Researcher: The target is acyl carrier protein from Hyphomicrobiales: MTDETTLIPEISDVLESVTNKRVELSPEMNIVNDLGLDSIAVMNFCMALEDRFDISIPLNDMASVVTVADLANTIETLRSNA

The starting binder is a nanobody: EVQLVESGGGLVQTGGSLRLSCTASGSISSLGLIGWYRQVPGTQYELVAGILLNTKLLYEDSVKGRFTISRDNAKNTLYLQMNSLKPEDTGMYYCAGRKDDPRYYSWGQGTQVTVSS

Backbone model:
Amino acid sequence: MTDETTLIPEISDVLESVTNKRVELSPEMNIVNDLGLDSIAVMNFCMALEDRFDISIPLNDMASVVTVADLANTIETLRSNA
Amino acid sequence: EVQLVESGGGLVQTGGSLRLSCTASGSISSLGLIGWYRQVPGTQYELVAGILLNTKLLYEDSVKGRFTISRDNAKNTLYLQMNSLKPEDTGMYYCAGRKDDPRYYSWGQGTQVTVSS
Repeated sequence: MTDETTLIPEISDVLESVTNKRVELSPEMNIVNDLGLDSIAVMNFCMALEDRFDISIPLNDMASVVTVADLANTIETLRSNA
Repeated sequence: EVQLVESGGGLVQTGGSLRLSCTASGSISSLGLIGWYRQVPGTQYELVAGILLNTKLLYEDSVKGRFTISRDNAKNTLYLQMNSLKPEDTGMYYCAGRKDDPRYYSWGQGTQVTVSS
């Protein structure tokens, strides 16, 4: 069973810290289209997530993320392997 | 680890152009993200333009159409062509790169760009 529901609030906290805007996240939301993040903003967001969760997110994964669920699953996988 | 050294900054009038260069001590293509960061005094560093995974060009919205990032792998050199410069472009520009596995970041010492009105 995934930890998506546990991770999403933490991901939202990080997004707020990067964008200075509070957004209620759901798993199906598209990082670019629904959150309005351009490629540079996505990179900054992912790097902030690395700091929050003490993980290393491969650049291929940063470039491939589409939804909040994709991001949560990536974080869970990386934490489990750490 | 790859060392980065910037050059090409200077003082230029509004509407002018500068070309920044960043020479790497090793293979610049080994850096999965390589680009130019800018710091305006009192602000955080922000990525202005980058090359992601040797293929994708990234630009901050405020510089699209005016700045062009490029590289010459044979010279291990990254370039930023800065056209139609505005006073808002003033800042310290850093060449920086990130490598996955092992993860590390490499930063140059910066080159000052000053755009006068």

How does it sit?

Modeller: Every structure and outcome here is a computer prediction, not a measurement. Numbering is sequential, without an antibody scheme. The binder's L33, L52 and L53 gather around target L59, while its L47 and L58 rest on target I40. In CDR3, R98 and R103 form salt bridges with target E50. Framework D61 lies near a like charge, target D38.

Researcher: Take that as the parent, replaced whenever a design outranks it. What about Y105N in CDR3, where the tyrosine grazes target M47 and E50?

Modeller: It ranks higher and becomes the parent. N105 makes no lasting contact, but binder L47 gains a backbone hydrogen bond to target N44 as some other contacts lapse. The contacts don't clearly explain the gain.

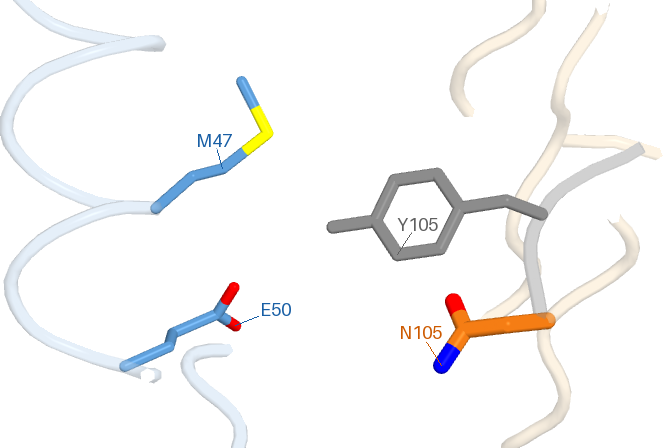
Y105N beside target M47 and E50, with the old side chain gray, the new one orange and target residues blue. In every panel, a dashed line is a polar contact in that particular model; the text counts only contacts that most of the models share.

Researcher: And R98Y+R103S? Besides pairing with target E50, R98 bonds to the target's I57 backbone and touches its L59; R103 hydrogen-bonds to target S56.

Modeller: Predicted binding is far weaker. No reliable pose emerges, and this pair alone can't separate the two changes.

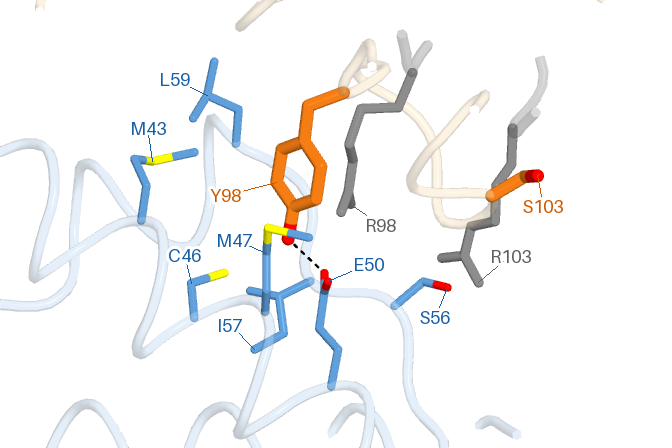
R98Y+R103S near target M47, E50, S56, I57 and L59.

Researcher: What about R98Y alone, replacing that partner of target E50 and I57?

Modeller: It too ranks far lower, and the model cannot place it with confidence. Tyrosine lacks the positive charge that probably anchors the loop to target E50.

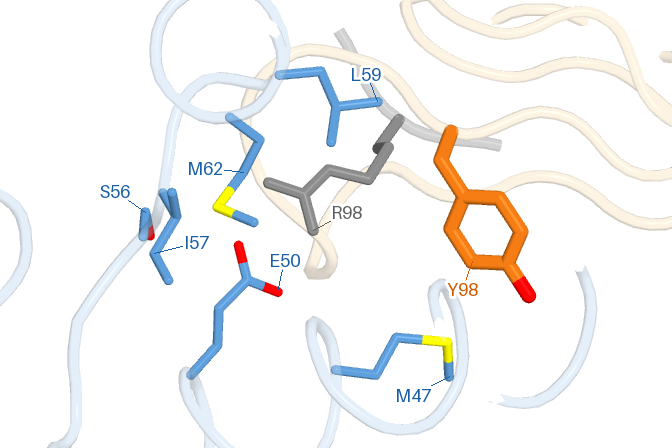
R98Y near target E50, I57 and L59.

Researcher: D101T changes a CDR3 residue with no stable target contact. What follows?

Modeller: Predicted affinity is about the same, so the parent stays. Threonine doesn't engage the target either.

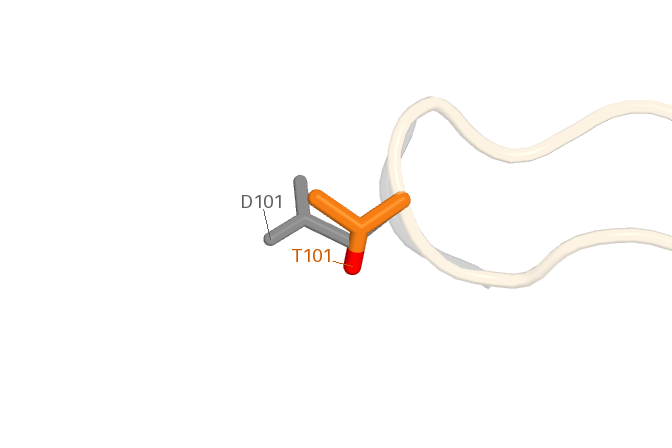
D101T, with no target residue near enough to draw.

Researcher: How about K99L+D100E+P102S? Only D100 engages the target, lying against its P58 and L59 and bonding to the latter's backbone.

Modeller: The modelled interaction gets stronger, and all three carry forward. E100 bonds backbone to backbone with target L59, while L99 and S102 brush target L59 and S56 respectively. Binder L53 also returns to target L59. The loop may sit better, but no single change can be credited.

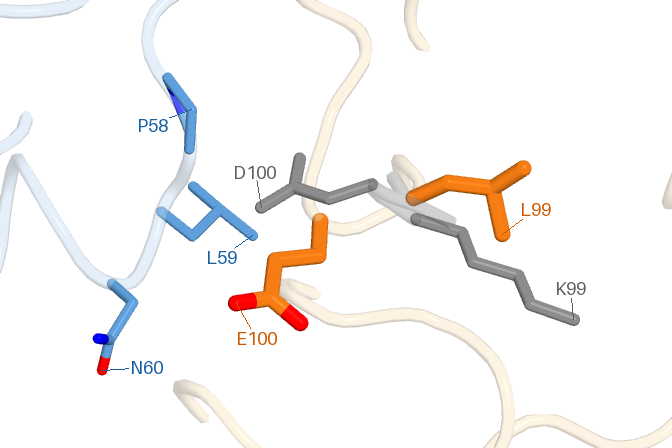
D100E and K99L beside target P58, L59 and N60.

Researcher: And L53F+N105R? In CDR2, L53 lies against target L59 and N60, while N105 has no steady partner.

Modeller: Predicted affinity increases, making this the parent. F53 covers the same residues, and both R105 and framework Y37 settle against target M47. Binder E100 adds contacts with target P58 and the L59 backbone. Fuller packing on both patches plausibly helps.

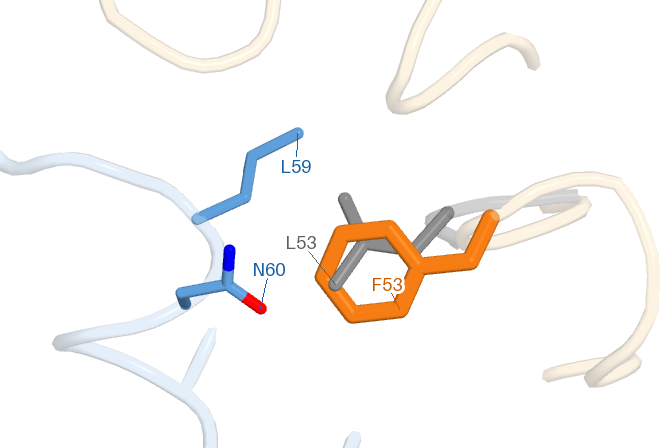
L53F beside target L59 and N60.

Researcher: R103 now forms salt bridges with target D51 and D54 and hydrogen bonds with target E50 and S56. What does R103F do?

Modeller: It is much less likely to bind, by the model. The ring rests on target S56 and P58, but cannot pair with the acidic patch, which is the likely cost.

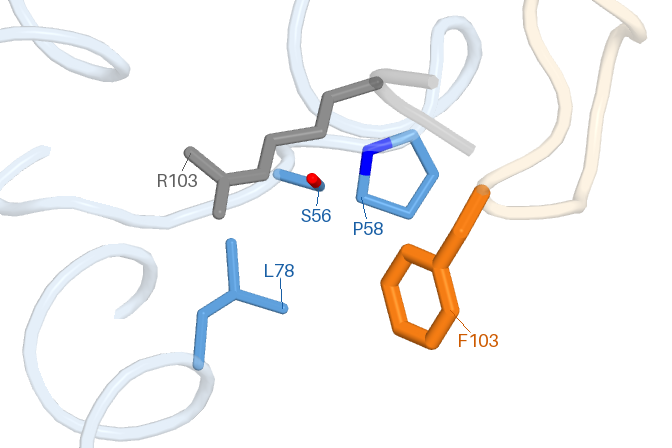
R103F near target S56 and P58, with the old binder overlaid on the new pose.

Researcher: What about L33R+F53Y+Y59A? L33, in CDR1, touches target L59; F53 covers target L59 and N60; and Y59, in CDR2, skims target D38 and I40.

Modeller: It ranks far lower, with no dependable pose. Putting a charge against the hydrophobic target L59 may be responsible, though any of the three could contribute.

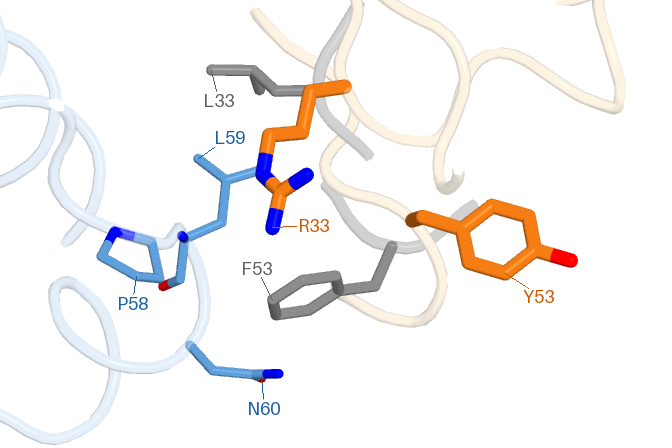
L33R and F53Y near target P58, L59 and N60, with the variant overlaid on the parent's pose.

Researcher: E100 lies along target P58, L59 and N60, hydrogen-bonding to the last two. How does E100L fare?

Modeller: Predicted binding is essentially unchanged, and the parent stays. Leucine keeps the backbone bond and packing with target L59, suggesting that glutamate's charge and side-chain hydrogen bonds are dispensable.

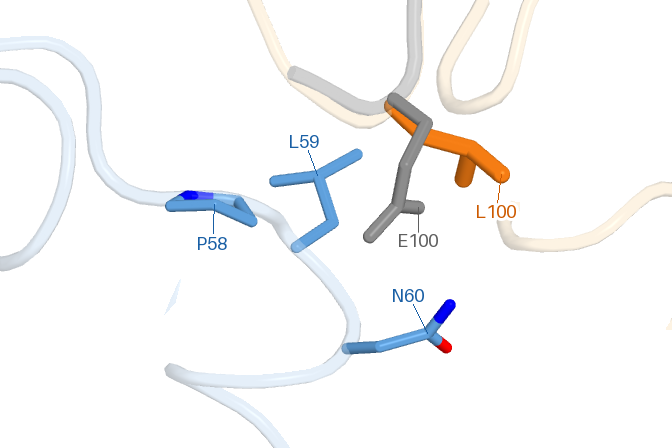
E100L beside target P58, L59 and N60.

Researcher: And E100D, shortening the side chain along that same target stretch?

Modeller: Predicted affinity decreases. Aspartate retains only the backbone bond to target L59. Glutamate and leucine both offer more nonpolar surface, so packing may be what this side chain contributes.

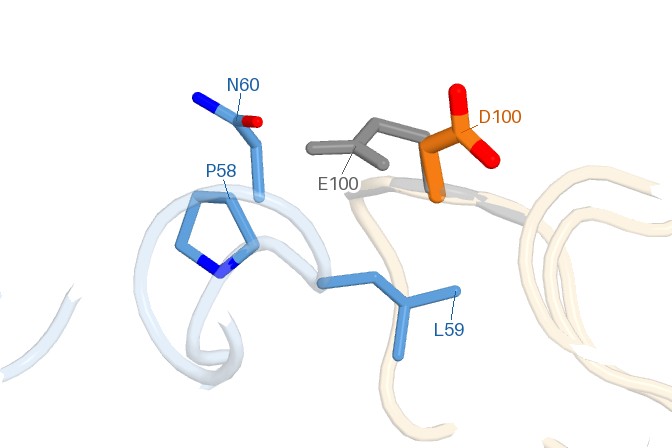
E100D beside target P58, L59 and N60.

Researcher: What about F53L, returning to leucine over target L59 and N60?

Modeller: The modelled interaction gets weaker. Leucine only grazes those residues, and binder Y37 leaves target M47. This isolates a benefit of phenylalanine, probably its broader packing surface.

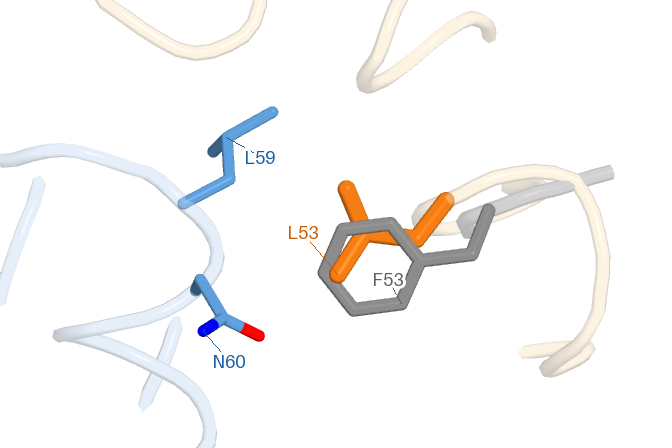
F53L beside target L59 and N60.

Researcher: And F53L+K56E+L99K? Besides the ring on target L59 and N60, this changes K56 in CDR2, which hydrogen-bonds to target S39, and L99, which brushes target L59.

Modeller: It ranks lower. L53 and K99 touch the same partners, but E56 loses the hydrogen bond. Since F53L alone already costs something, the share of the other changes is unclear.

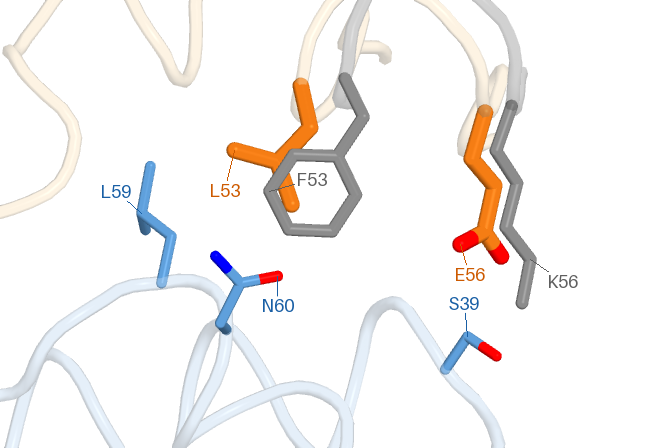
F53L and K56E with target S39, L59 and N60.

Researcher: What of S102Q+R103Y? S102 lightly touches target S56, and R103 engages the target's acidic patch.

Modeller: Predicted binding is much weaker. Q102 finds no steady partner, and Y103 simply leans on target S56. As with phenylalanine, the missing salt bridges are the likely cause, though S102Q may contribute.

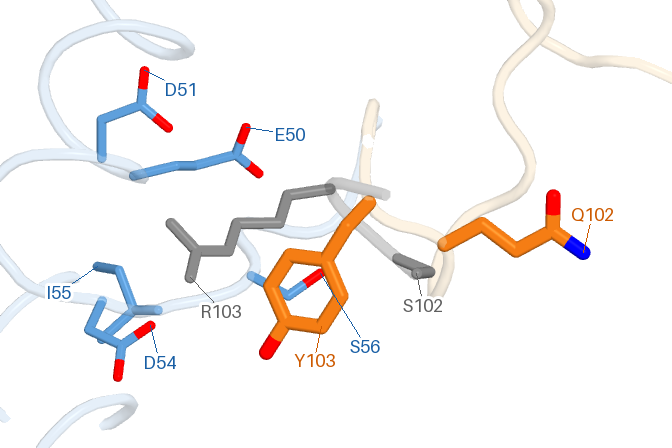
S102Q+R103Y near target E50, D51, D54 and S56.

Researcher: How about R98E+D101N? R98 holds target E50, I57 and L59, while D101 now skims target S56 and P58.

Modeller: Predicted affinity decreases sharply. N101 gains a hydrogen bond to target N60, but E98 keeps only the contact with target L59. Reversing the charge probably turns attraction to target E50 into repulsion.

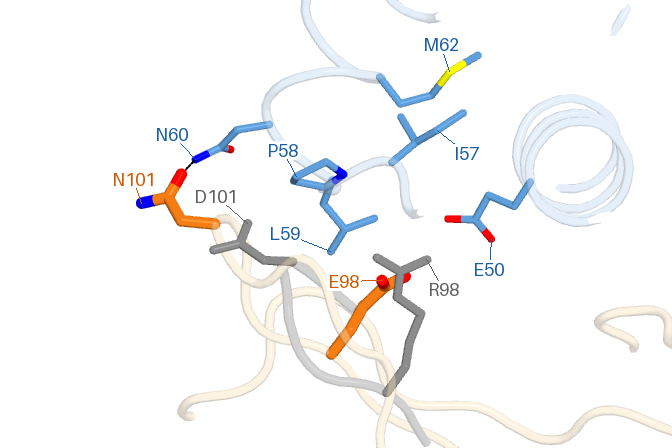
R98E+D101N near target E50, I57, L59 and N60.

Researcher: And R103V, a small branched residue replacing the partner of target D51 and D54?

Modeller: It is less likely to bind, by the model. Valine sits against target S56 and P58 without the salt bridges, which probably explains the drop. The contacts don't show why it loses less than phenylalanine.

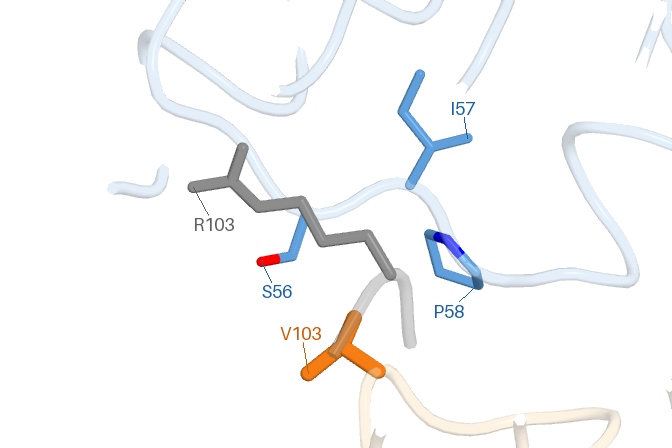
R103V near target S56, I57 and P58, with the old binder overlaid on the new pose.

Researcher: R98A+D101L+R103S replaces both arginines facing the target's acids, plus the aspartate skimming target S56 and P58. What happens?

Modeller: It ranks far lower and has no trustworthy pose. Loss of both arginines' charge pairing is the natural inference, though the changes aren't separated here.

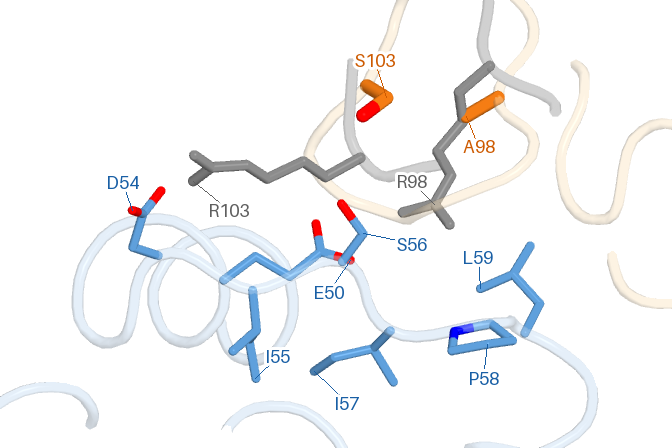
R98A and R103S near target E50, D54, S56, I57 and L59.

Researcher: What about R103Q, putting a neutral polar residue where arginine meets target E50, D51, D54 and S56?

Modeller: The modelled interaction gets much weaker. Glutamine touches target S56 and bonds to its backbone, but leaves the acids. Aromatic, aliphatic and polar replacements all lose ground, which points to the positive charge.

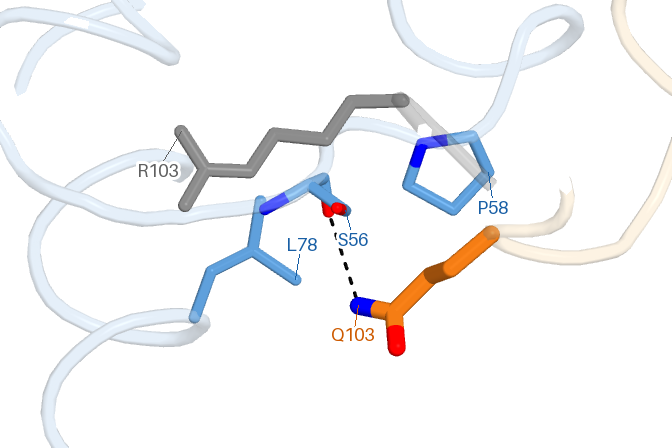
R103Q near target S56 and P58, with the old binder overlaid on the new pose.

Researcher: And L52I+Y104F? L52, in CDR2, rests on target L59, and Y104, in CDR3, just reaches target D54.

Modeller: It ranks about level, and the parent stays. I52 touches target M43 as well as L59, while F104 has no stable contact. Both conservative changes seem tolerated.

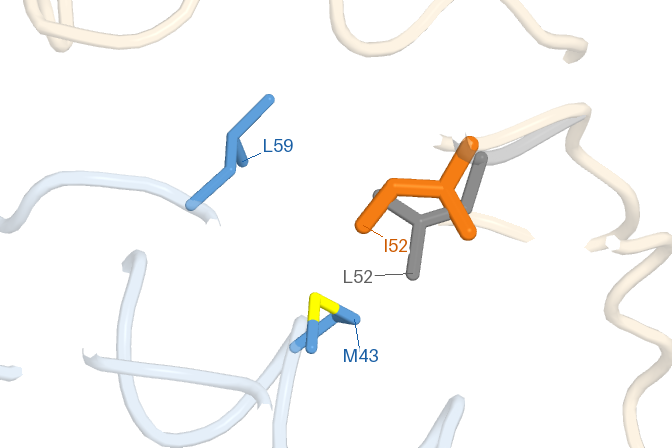
L52I beside target M43 and L59.

Researcher: Which design comes out best overall?

Modeller: The one carrying L53F+K99L+D100E+P102S+Y105R relative to the start: EVQLVESGGGLVQTGGSLRLSCTASGSISSLGLIGWYRQVPGTQYELVAGILFNTKLLYEDSVKGRFTISRDNAKNTLYLQMNSLKPEDTGMYYCAGRLEDSRYRSWGQGTQVTVSS

It ranks far higher than the starting design, although its predicted interface is only moderately confident.

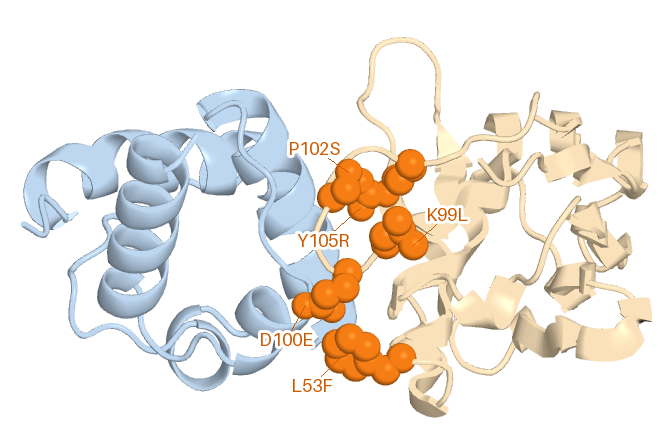
The final complex, with the target pale blue, the binder pale orange and side chains that differ from the start as orange spheres.

Researcher: What does this target want from a binder?

Modeller: The predictions favor arginines at binder positions 98 and 103, the first pairing with target E50 and the second with target D51 and D54. They also favor hydrophobic cover for target L59 from binder positions 33, 52 and 53, with phenylalanine preferred to leucine at 53. Binder position 100 bonds through its backbone to target L59 and seems to need a side chain that also packs there, as glutamate and leucine do.

Around these, binder Y37 and R105 meet target M47, binder L47 and L58 cover target I40, and binder K56 bonds to target S39, though their separate contributions are unknown. The predictions argue against replacing R98 or R103, against aspartate at 100 and, more tentatively, against a charge at binder position 33.